Researcher: The target is the bacterial crossover junction endodeoxyribonuclease RuvC: MRVLGVDPSLRSTGYAVVEGDRTRQKVVEYGLIRTKVGEPLESSLFHIAESLESILAQHRPDCLSVEDIFTARNMRVALQLGHVRGVVILVCRRSGLPAAQYSATQIKETVAGYGRADKQQVQYMVTRTLTLSKTPPPDAADALAAALTHLFRQDAANI

The starting design is a 93-residue minibinder: SSKMSSEEIKELIKRMNEALDEYDKLDEEQKKNFIKALKEAFKELGDEANEYILDRLEEDGFNPWDAADLLAEENPEGFKILVDILEKFLAEQ

Predicted starting complex, target first:
């Protein structure tokens, strides 16, 4: 199974393509989709959509894994993330990818062993689990963690 | 009293984008050290909007690029501080 994990951000969307099952996982690619500070929202969303379309065409994953909606103290931040997340889900749906959604607590419990893991602990555990040669950037590590969560929680035996 | 003009903010945005290109070349330990330096600087300021940014920098999913957008619009003085600190940090690497 090949999972596309995404960590939505207007300026620094993390993405990861991870292949495997519950017992063995292999990274295919990860990176960041970066947009310029001050760029209009519509241009940034277009850039993210185009980048995702390219990733989907190149790697042909079977599903999307993305963190579930979170509560932000600042409503503008929450709306920005909502815009990006909506684009991610829509672009993936148009390519036939079902979306799996996991809470931040579920992802942290699955990858780091406890639900209150910090960002650095998630980076560490992702790096070790996938035997990466170097620590990925935090946003890419979060995308990798989302993809791993789906692979670990994928239950093909549980029809 | 010290509200920045639209042209001053545009210049800060240009500086920020250039600095972020250099920031991306840093390793993860250097990036972690920058976040520490930024948190210390904003704690010393005591501004309520800056406290929000500090809280978000400690949570997953918030990064300096998103912080720059928020600050440029809601706290231009905080944005200038972010740009100044980032440029100083990069010059010291």
């Amino acid at each position: 199974m090949r999972v596309l994990g995404v960590d939505p951000s207007l300026r620094s969307t993390g993405y990861a393509v991870v292949e495997g099952d519950r017992t063995r996982q292999k990274v295919v690619e990860y990176g960041l989709i970066r947009t310029k500070v001050g760029e209009p929202l519509e241009s940034s969303l277009f850039h993210i959509a185009e980048s995702l379309e390219s990733i989907l065409a190149q790697h042909r994953p079977d599903c999307l894994s993305v963190e579930d909606i979170f509560t932000a103290r600042n409503m503008r931040v929450a709306l920005q993330l909502g815009h990006v997340r909506g684009v991610v889900i829509l672009v993936c749906r148009r390519s036939g990818l079902p979306a799996a959604q996991y809470s931040a607590t579920q992802i942290k419990e699955t990858v780091a062993g406890y639900g209150r893991a910090d960002k650095q602990q998630v980076q560490y555990m992702v790096t070790r689990t996938l035997t990466l040669s170097k620590t990925p950037p935090p946003d890419a590590a979060d995308a990798l963690a989302a993809a791993l969560t789906h692979l670990f929680r994928q239950d093909a035996a549980n029809i | 009293s010290s509200k920045m003009s639209s042209e001053e903010i545009k210049e800060l945005i240009k500086r920020m984008n250039e600095a972020l290109d250099e920031y991306d070349k840093l390793d993860e330990e250097q990036k972690k050290n920058f976040i520490k330096a930024l948190k210390e600087a904003f704690k010393e300021l005591g501004d309520e909007a800056n406290e929000y940014i500090l809280d978000r920098l400690e949570e997953d999913g918030f990064n300096p690029w998103d912080a720059a957008d928020l600050l440029a619009e809601e706290n231009p003085e905080g944005f200038k501080i972010l740009v100044d600190i980032l440029e100083k940090f990069l010059a010291e690497q």

Where does it sit?

Modeller: Its helices lie across target loops bearing Ser9, Arg11, Val37 and Asn74, and reach the target's Arg34, Arg76 and Lys119. The site is rich in positive charge. Every structure and outcome here is a computed prediction, not a measurement.

Researcher: Binder Lys32, in helix 2, grazes target Gln120. In the model, does Lys32Met tighten or loosen the complex?

Modeller: Neither; predicted binding is about the same, so the starting design stays. Met32 rests against Gln120, and binder Asp66 gains a hydrogen bond to the backbone of target Arg11, without evident benefit.

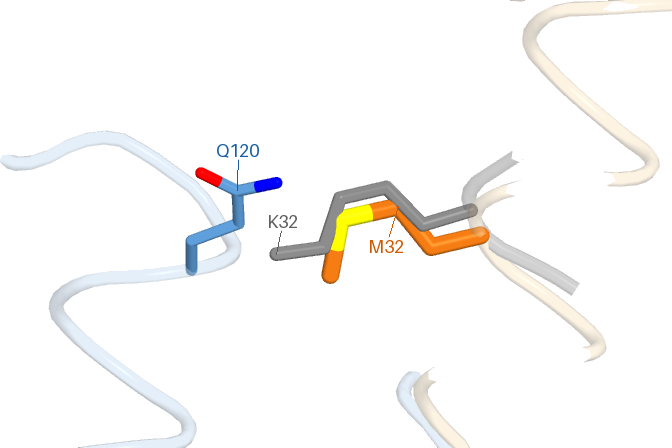
Lys32Met beside target Gln120, with the old side chain gray, the new one orange and the target blue. In every panel, a dashed line is a polar contact in that particular model; the text counts only contacts that most of the models share.

Researcher: Binder Asp60, in helix 3, forms a salt bridge with target Lys108 and touches target Lys119. Is Asp60Gln worth it?

Modeller: Probably not; binding is predicted to fall sharply. The variant cannot be placed reliably. Glutamine is longer and neutral, so it may suit these lysines less well than a short acid.

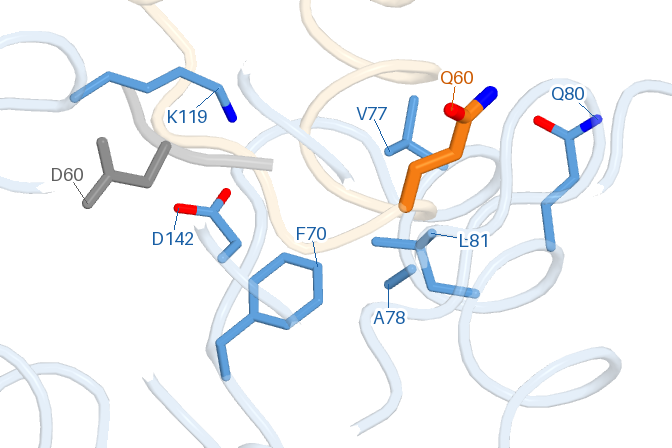
Asp60Gln laid onto the earlier design's pose, with target residues including Val77, Gln80, Lys119 and Asp142.

Researcher: Binder Tyr52, also in helix 3, lies against target Asn74 and Val77. What would you expect from Tyr52His?

Modeller: Expect roughly unchanged binding, so the edit is not kept. His52 makes no lasting contact, and binder Trp65 loses touch with target Arg11. The tyrosine's packing seems dispensable.

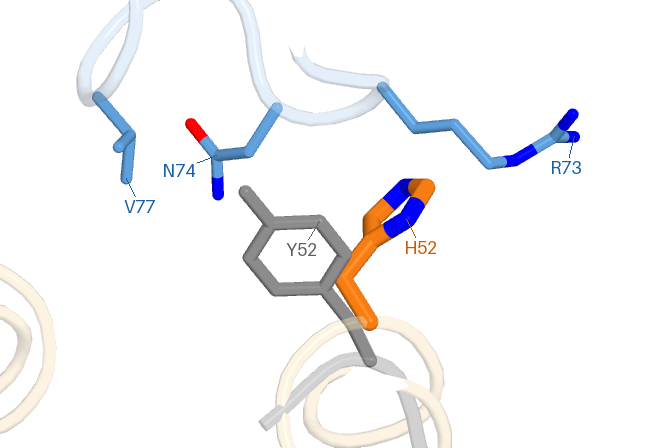
Tyr52His with target Arg73, Asn74 and Val77.

Researcher: Binder Gly61, in a loop, brushes target Lys119, while binder Trp65, in helix 4, lies against target Arg11 and Arg34. Is complex formation favoured or disfavoured by Gly61Asp + Trp65Tyr?

Modeller: Favoured, in the prediction, and this becomes the best design so far. Asp61 forms a salt bridge with Lys119, despite sitting near the like charge of target Asp142. Tyr65 keeps both arginine contacts, adds target Ser12 and hydrogen bonds to Arg34. Elsewhere, binder Ile13 meets target Val37, and binder Asp66 hydrogen bonds to the Arg11 backbone. The charge pair or the new hydroxyl could be responsible, but their effects cannot be separated.

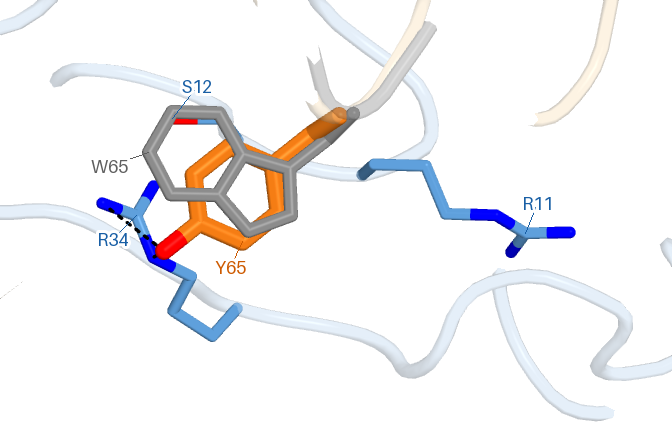
Trp65Tyr with target Arg11, Ser12 and Arg34.

Researcher: With both edits carried forward, binder Asn17, in helix 1, touches target Val37 and hydrogen bonds to its backbone. Does Asn17Phe tighten or loosen the modelled complex?

Modeller: It loosens the modelled complex greatly, leaving no trustworthy pose. Phenylalanine's side chain cannot make that hydrogen bond and may be too bulky.

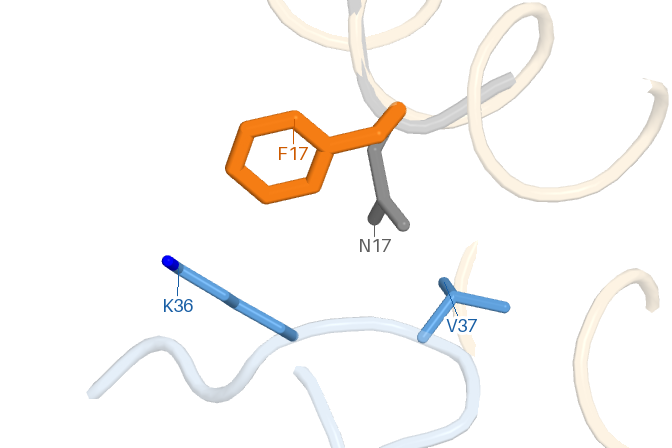
Asn17Phe with target Lys36 and Val37.

Researcher: At that same contact with target Val37, is Asn17Pro worth it?

Modeller: Probably not; a large loss of binding is predicted, again without a dependable pose. Proline removes the side-chain amide and may also distort helix 1.

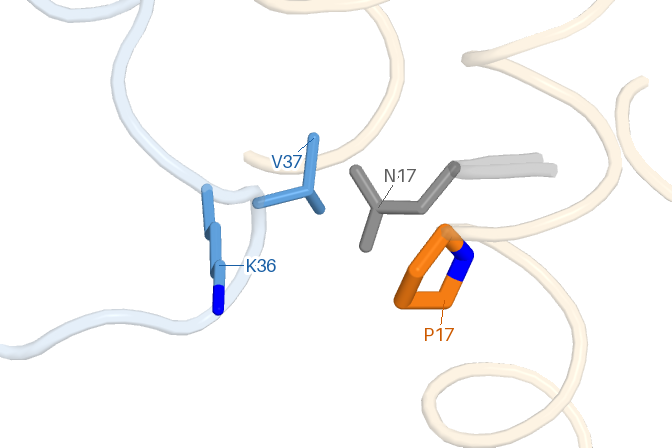
Asn17Pro with target Lys36 and Val37.

Researcher: Binder Ala68, in helix 4, also touches target Val37. What would you expect from Ala68Val?

Modeller: Expect weaker binding, likely. Val68 still meets Val37, but target Arg11 loses its backbone hydrogen bond with binder Asp66 and its packing with binder Asp69. The branched side chain may nudge helix 4 out of position.

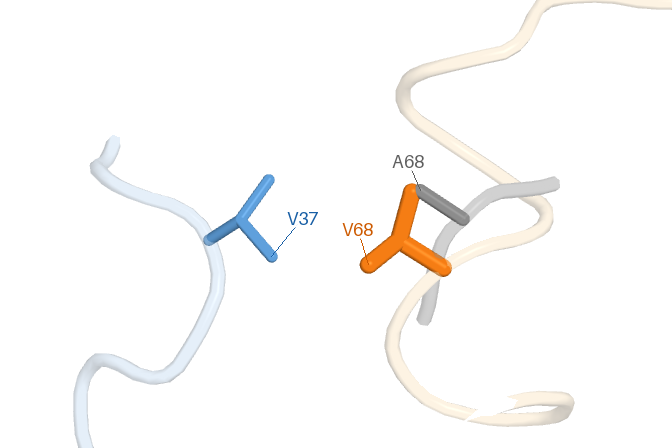
Ala68Val with target Val37.

Researcher: Back at binder Asn17 and its bond to target Val37, is complex formation favoured or disfavoured by Asn17Glu?

Modeller: Strongly disfavoured, in the model. Yet Glu17 keeps the packing and hydrogen bond, and touches target Lys36 too, so the contacts don't explain the loss. Taken with phenylalanine and proline, it suggests a need for asparagine's small, neutral, polar side chain.

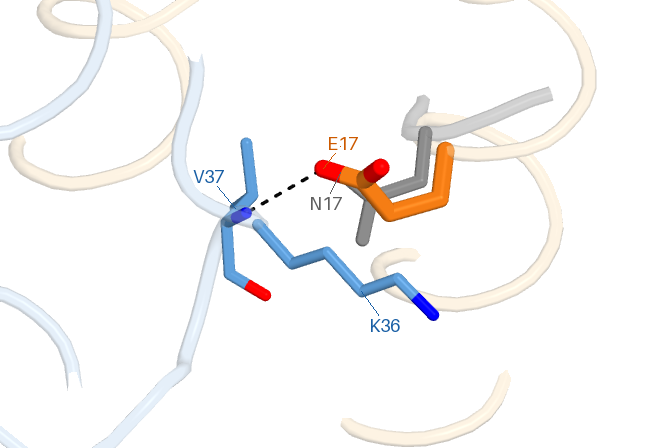
Asn17Glu with target Lys36 and Val37.

Researcher: In the best design so far, binder Lys32 rests on target Gln120. Does Lys32Gln tighten or loosen the complex?

Modeller: Neither; modelled binding hardly moves, and lysine stays. Gln32 only skims Gln120, suggesting that this contact contributes little.

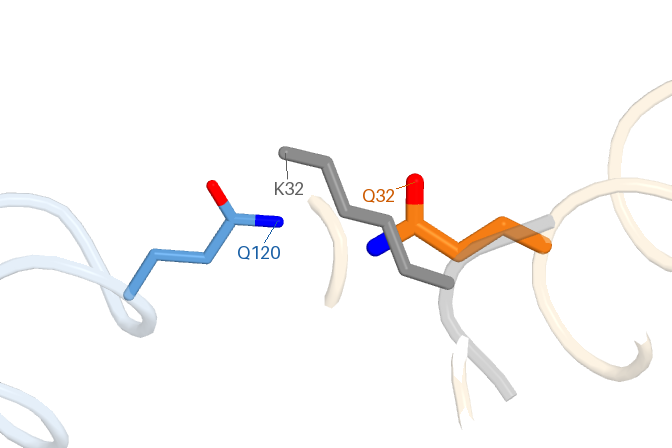
Lys32Gln with target Gln120.

Researcher: Is reversing the charge beside target Gln120, with Lys32Glu, worth it?

Modeller: Not for binding; no real change is expected, and it is not kept. Glu32 likewise just brushes Gln120, so charge seems unimportant here.

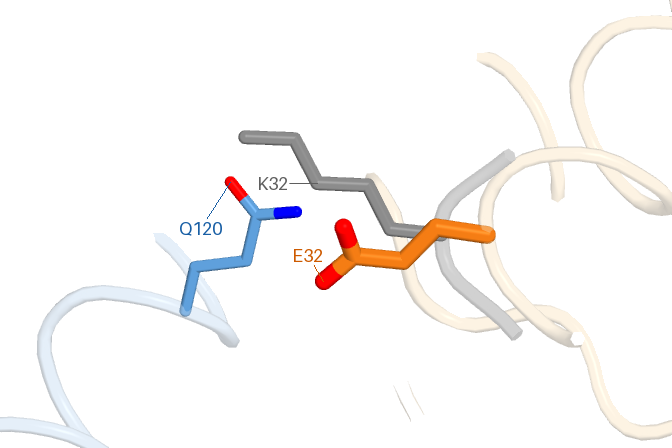
Lys32Glu with target Gln120.

Researcher: Binder Glu74, in helix 4, hydrogen bonds to target Asn74 and forms a salt bridge with target Arg76, while binder Lys32 still touches target Gln120. What would you expect from Lys32Arg + Glu74Phe?

Modeller: Expect weaker binding, likely. Arg32 keeps the Gln120 contact, Phe74 lies against Arg76 without either polar interaction, and binder Ile13 leaves target Val37. Given the tolerance at position 32, losing the acid is the likelier cause, though neither edit is seen alone.

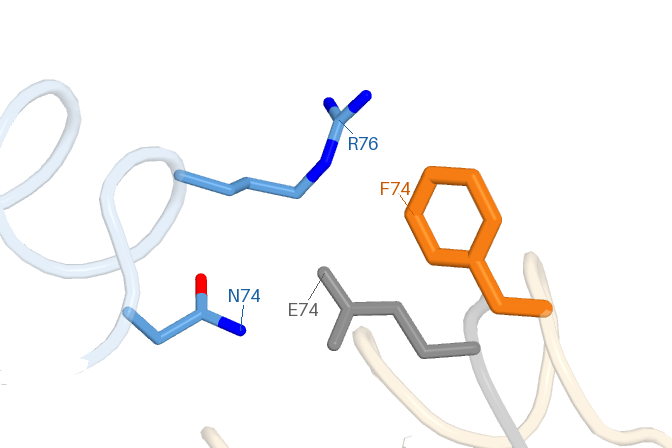
Glu74Phe with target Asn74 and Arg76.

Researcher: Binder Phe62, in the loop before helix 4, has no persistent target contact. Is complex formation favoured or disfavoured by Phe62Met?

Modeller: Favoured, by prediction, making this the best design so far. Met62 settles against target Val77, perhaps because a flexible chain reaches where a rigid ring cannot. Binder Glu28, Arg56 and Asn63 gain packing with target Pro137, Asn74 and Asp139, respectively. Meanwhile, binder Ile13 and Tyr52 lose target Val37 and Val77, and binder Asp55 loses its salt bridge to target Arg73. The benefit may therefore reflect a wider adjustment.

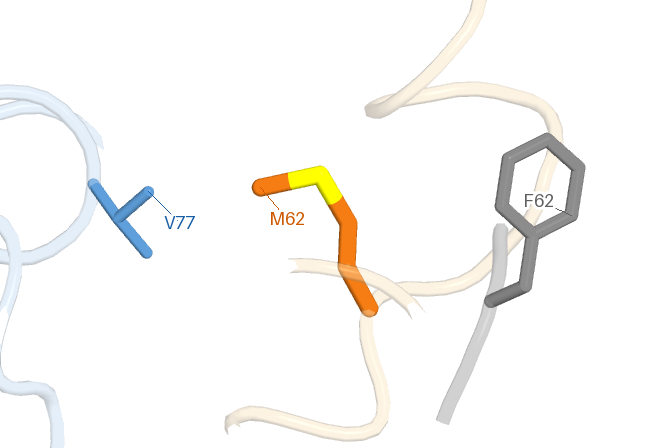
Phe62Met with target Val77, the old binder laid onto the new pose.

Researcher: With Met62 carried forward, binder Asp69, in helix 4, packs and pairs charges with target Arg11, and hydrogen bonds to the backbone of target Gly38. Does Asp69Phe tighten or loosen the complex?

Modeller: It loosens the predicted complex severely, and no reliable arrangement emerges. A nonpolar ring can supply neither the salt bridge nor the hydrogen bond, which probably explains it.

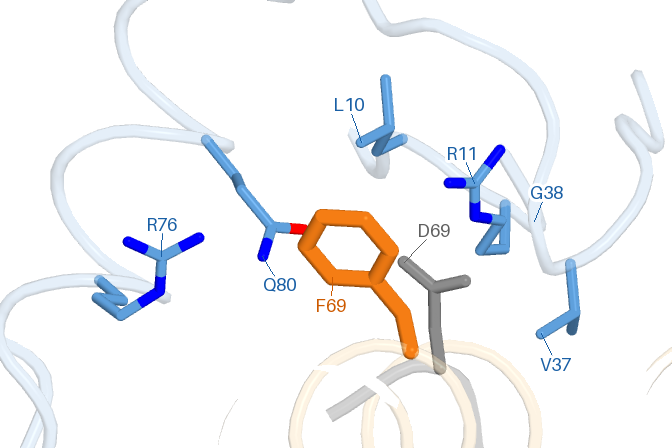
Asp69Phe with target residues including Arg11, Val37, Gly38 and Arg76.

Researcher: Binder Tyr65 touches target Arg11, Ser12 and Arg34, while binder Ala72, further along helix 4, has no stable contact. Is Tyr65Trp + Ala72Gln worth it?

Modeller: Probably not; binding is predicted to fall. Trp65 keeps the arginines but loses Ser12, and Gln72 scarcely reaches target Gly38. Binder Glu28 and Asn63 lose their packing with target Pro137 and Asp139. This fits a preference for tyrosine at 65, but Gln72 could also be responsible.

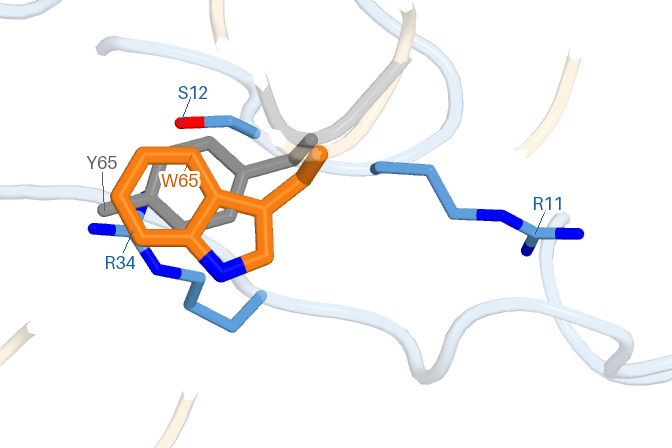
Tyr65Trp with target Arg11, Ser12 and Arg34.

Researcher: The binder's loop residue Asn63 hydrogen bonds to target Ser9 and Asp139, and its Asp69 holds target Arg11 and Gly38. What would you expect from Asn63Tyr + Asp69Met?

Modeller: Expect much weaker binding. The pose is too uncertain to assign contacts. Two short polar groups give way to larger, greasier ones, which probably breaks their bonds, though each edit's share is unknown.

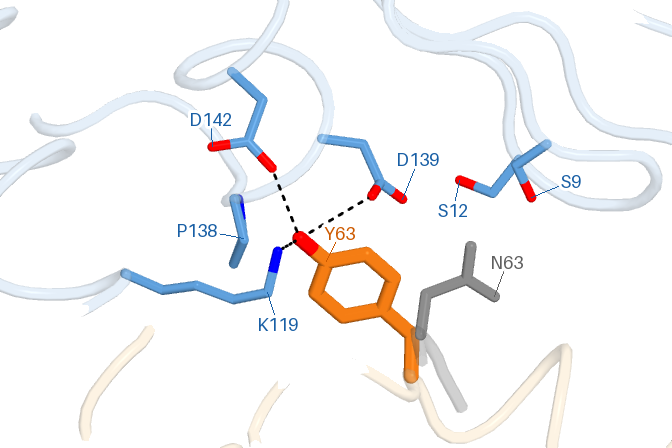
Asn63Tyr with target residues including Ser9, Ser12, Lys119 and Asp139.

Researcher: Binder Glu73, in helix 4, forms a salt bridge with target Arg76. Is complex formation favoured or disfavoured by Glu73Leu?

Modeller: Neither; predicted formation is essentially unaffected, and Glu73 stays. Leu73 makes no consistent contact. Binder Glu74 also pairs with Arg76, which may make this bridge expendable.

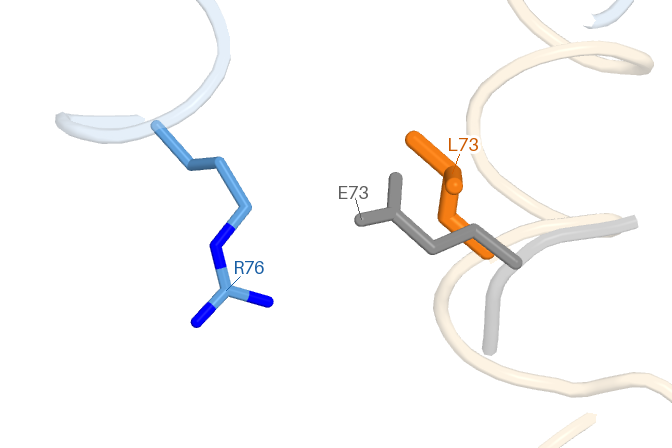
Glu73Leu with target Arg76.

Researcher: Which design is best overall?

Modeller: The one carrying Gly61Asp + Phe62Met + Trp65Tyr. It is predicted to bind better than the start, with a confidently modelled interface: SSKMSSEEIKELIKRMNEALDEYDKLDEEQKKNFIKALKEAFKELGDEANEYILDRLEEDDMNPYDAADLLAEENPEGFKILVDILEKFLAEQ

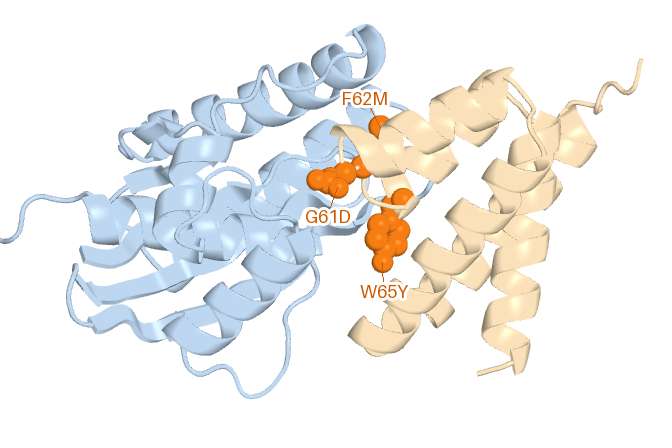
The whole final complex, with the target pale blue, the binder pale orange and the side chains changed by Gly61Asp + Phe62Met + Trp65Tyr as orange spheres.

Researcher: What does this target want from a binder?

Modeller: The predictions favour short acids and amides along its basic, polar surface. Binder Asp69 links target Arg11 and Gly38, and binder Asn17 bonds to the backbone of target Val37. Binder Asp60 also appears important, although its final contact is with target Ala72 rather than the lysines. Binder Asn63, at target Ser9 and Asp139, and binder Glu74, at target Arg76, have support only from paired edits. Binder Asp24 and Asp66 engage target Arg34 and Arg11, respectively, but are never varied.

For packing, the predictions favour flexible methionine at binder position 62, against target Val77, and small alanine at 68, against target Val37. They also favour binder Asp61 and Tyr65 as a pair. In the final model, the former meets target Lys119 through a backbone hydrogen bond, and the latter lies across target Arg11, Ser12 and Arg34.

They argue against replacing binder Asn17, putting glutamine at 60, enlarging 68 or making 69 hydrophobic. Binder position 32 tolerates varied side chains, and 52 and 73 each tolerate the one edit tried, with no predicted gain.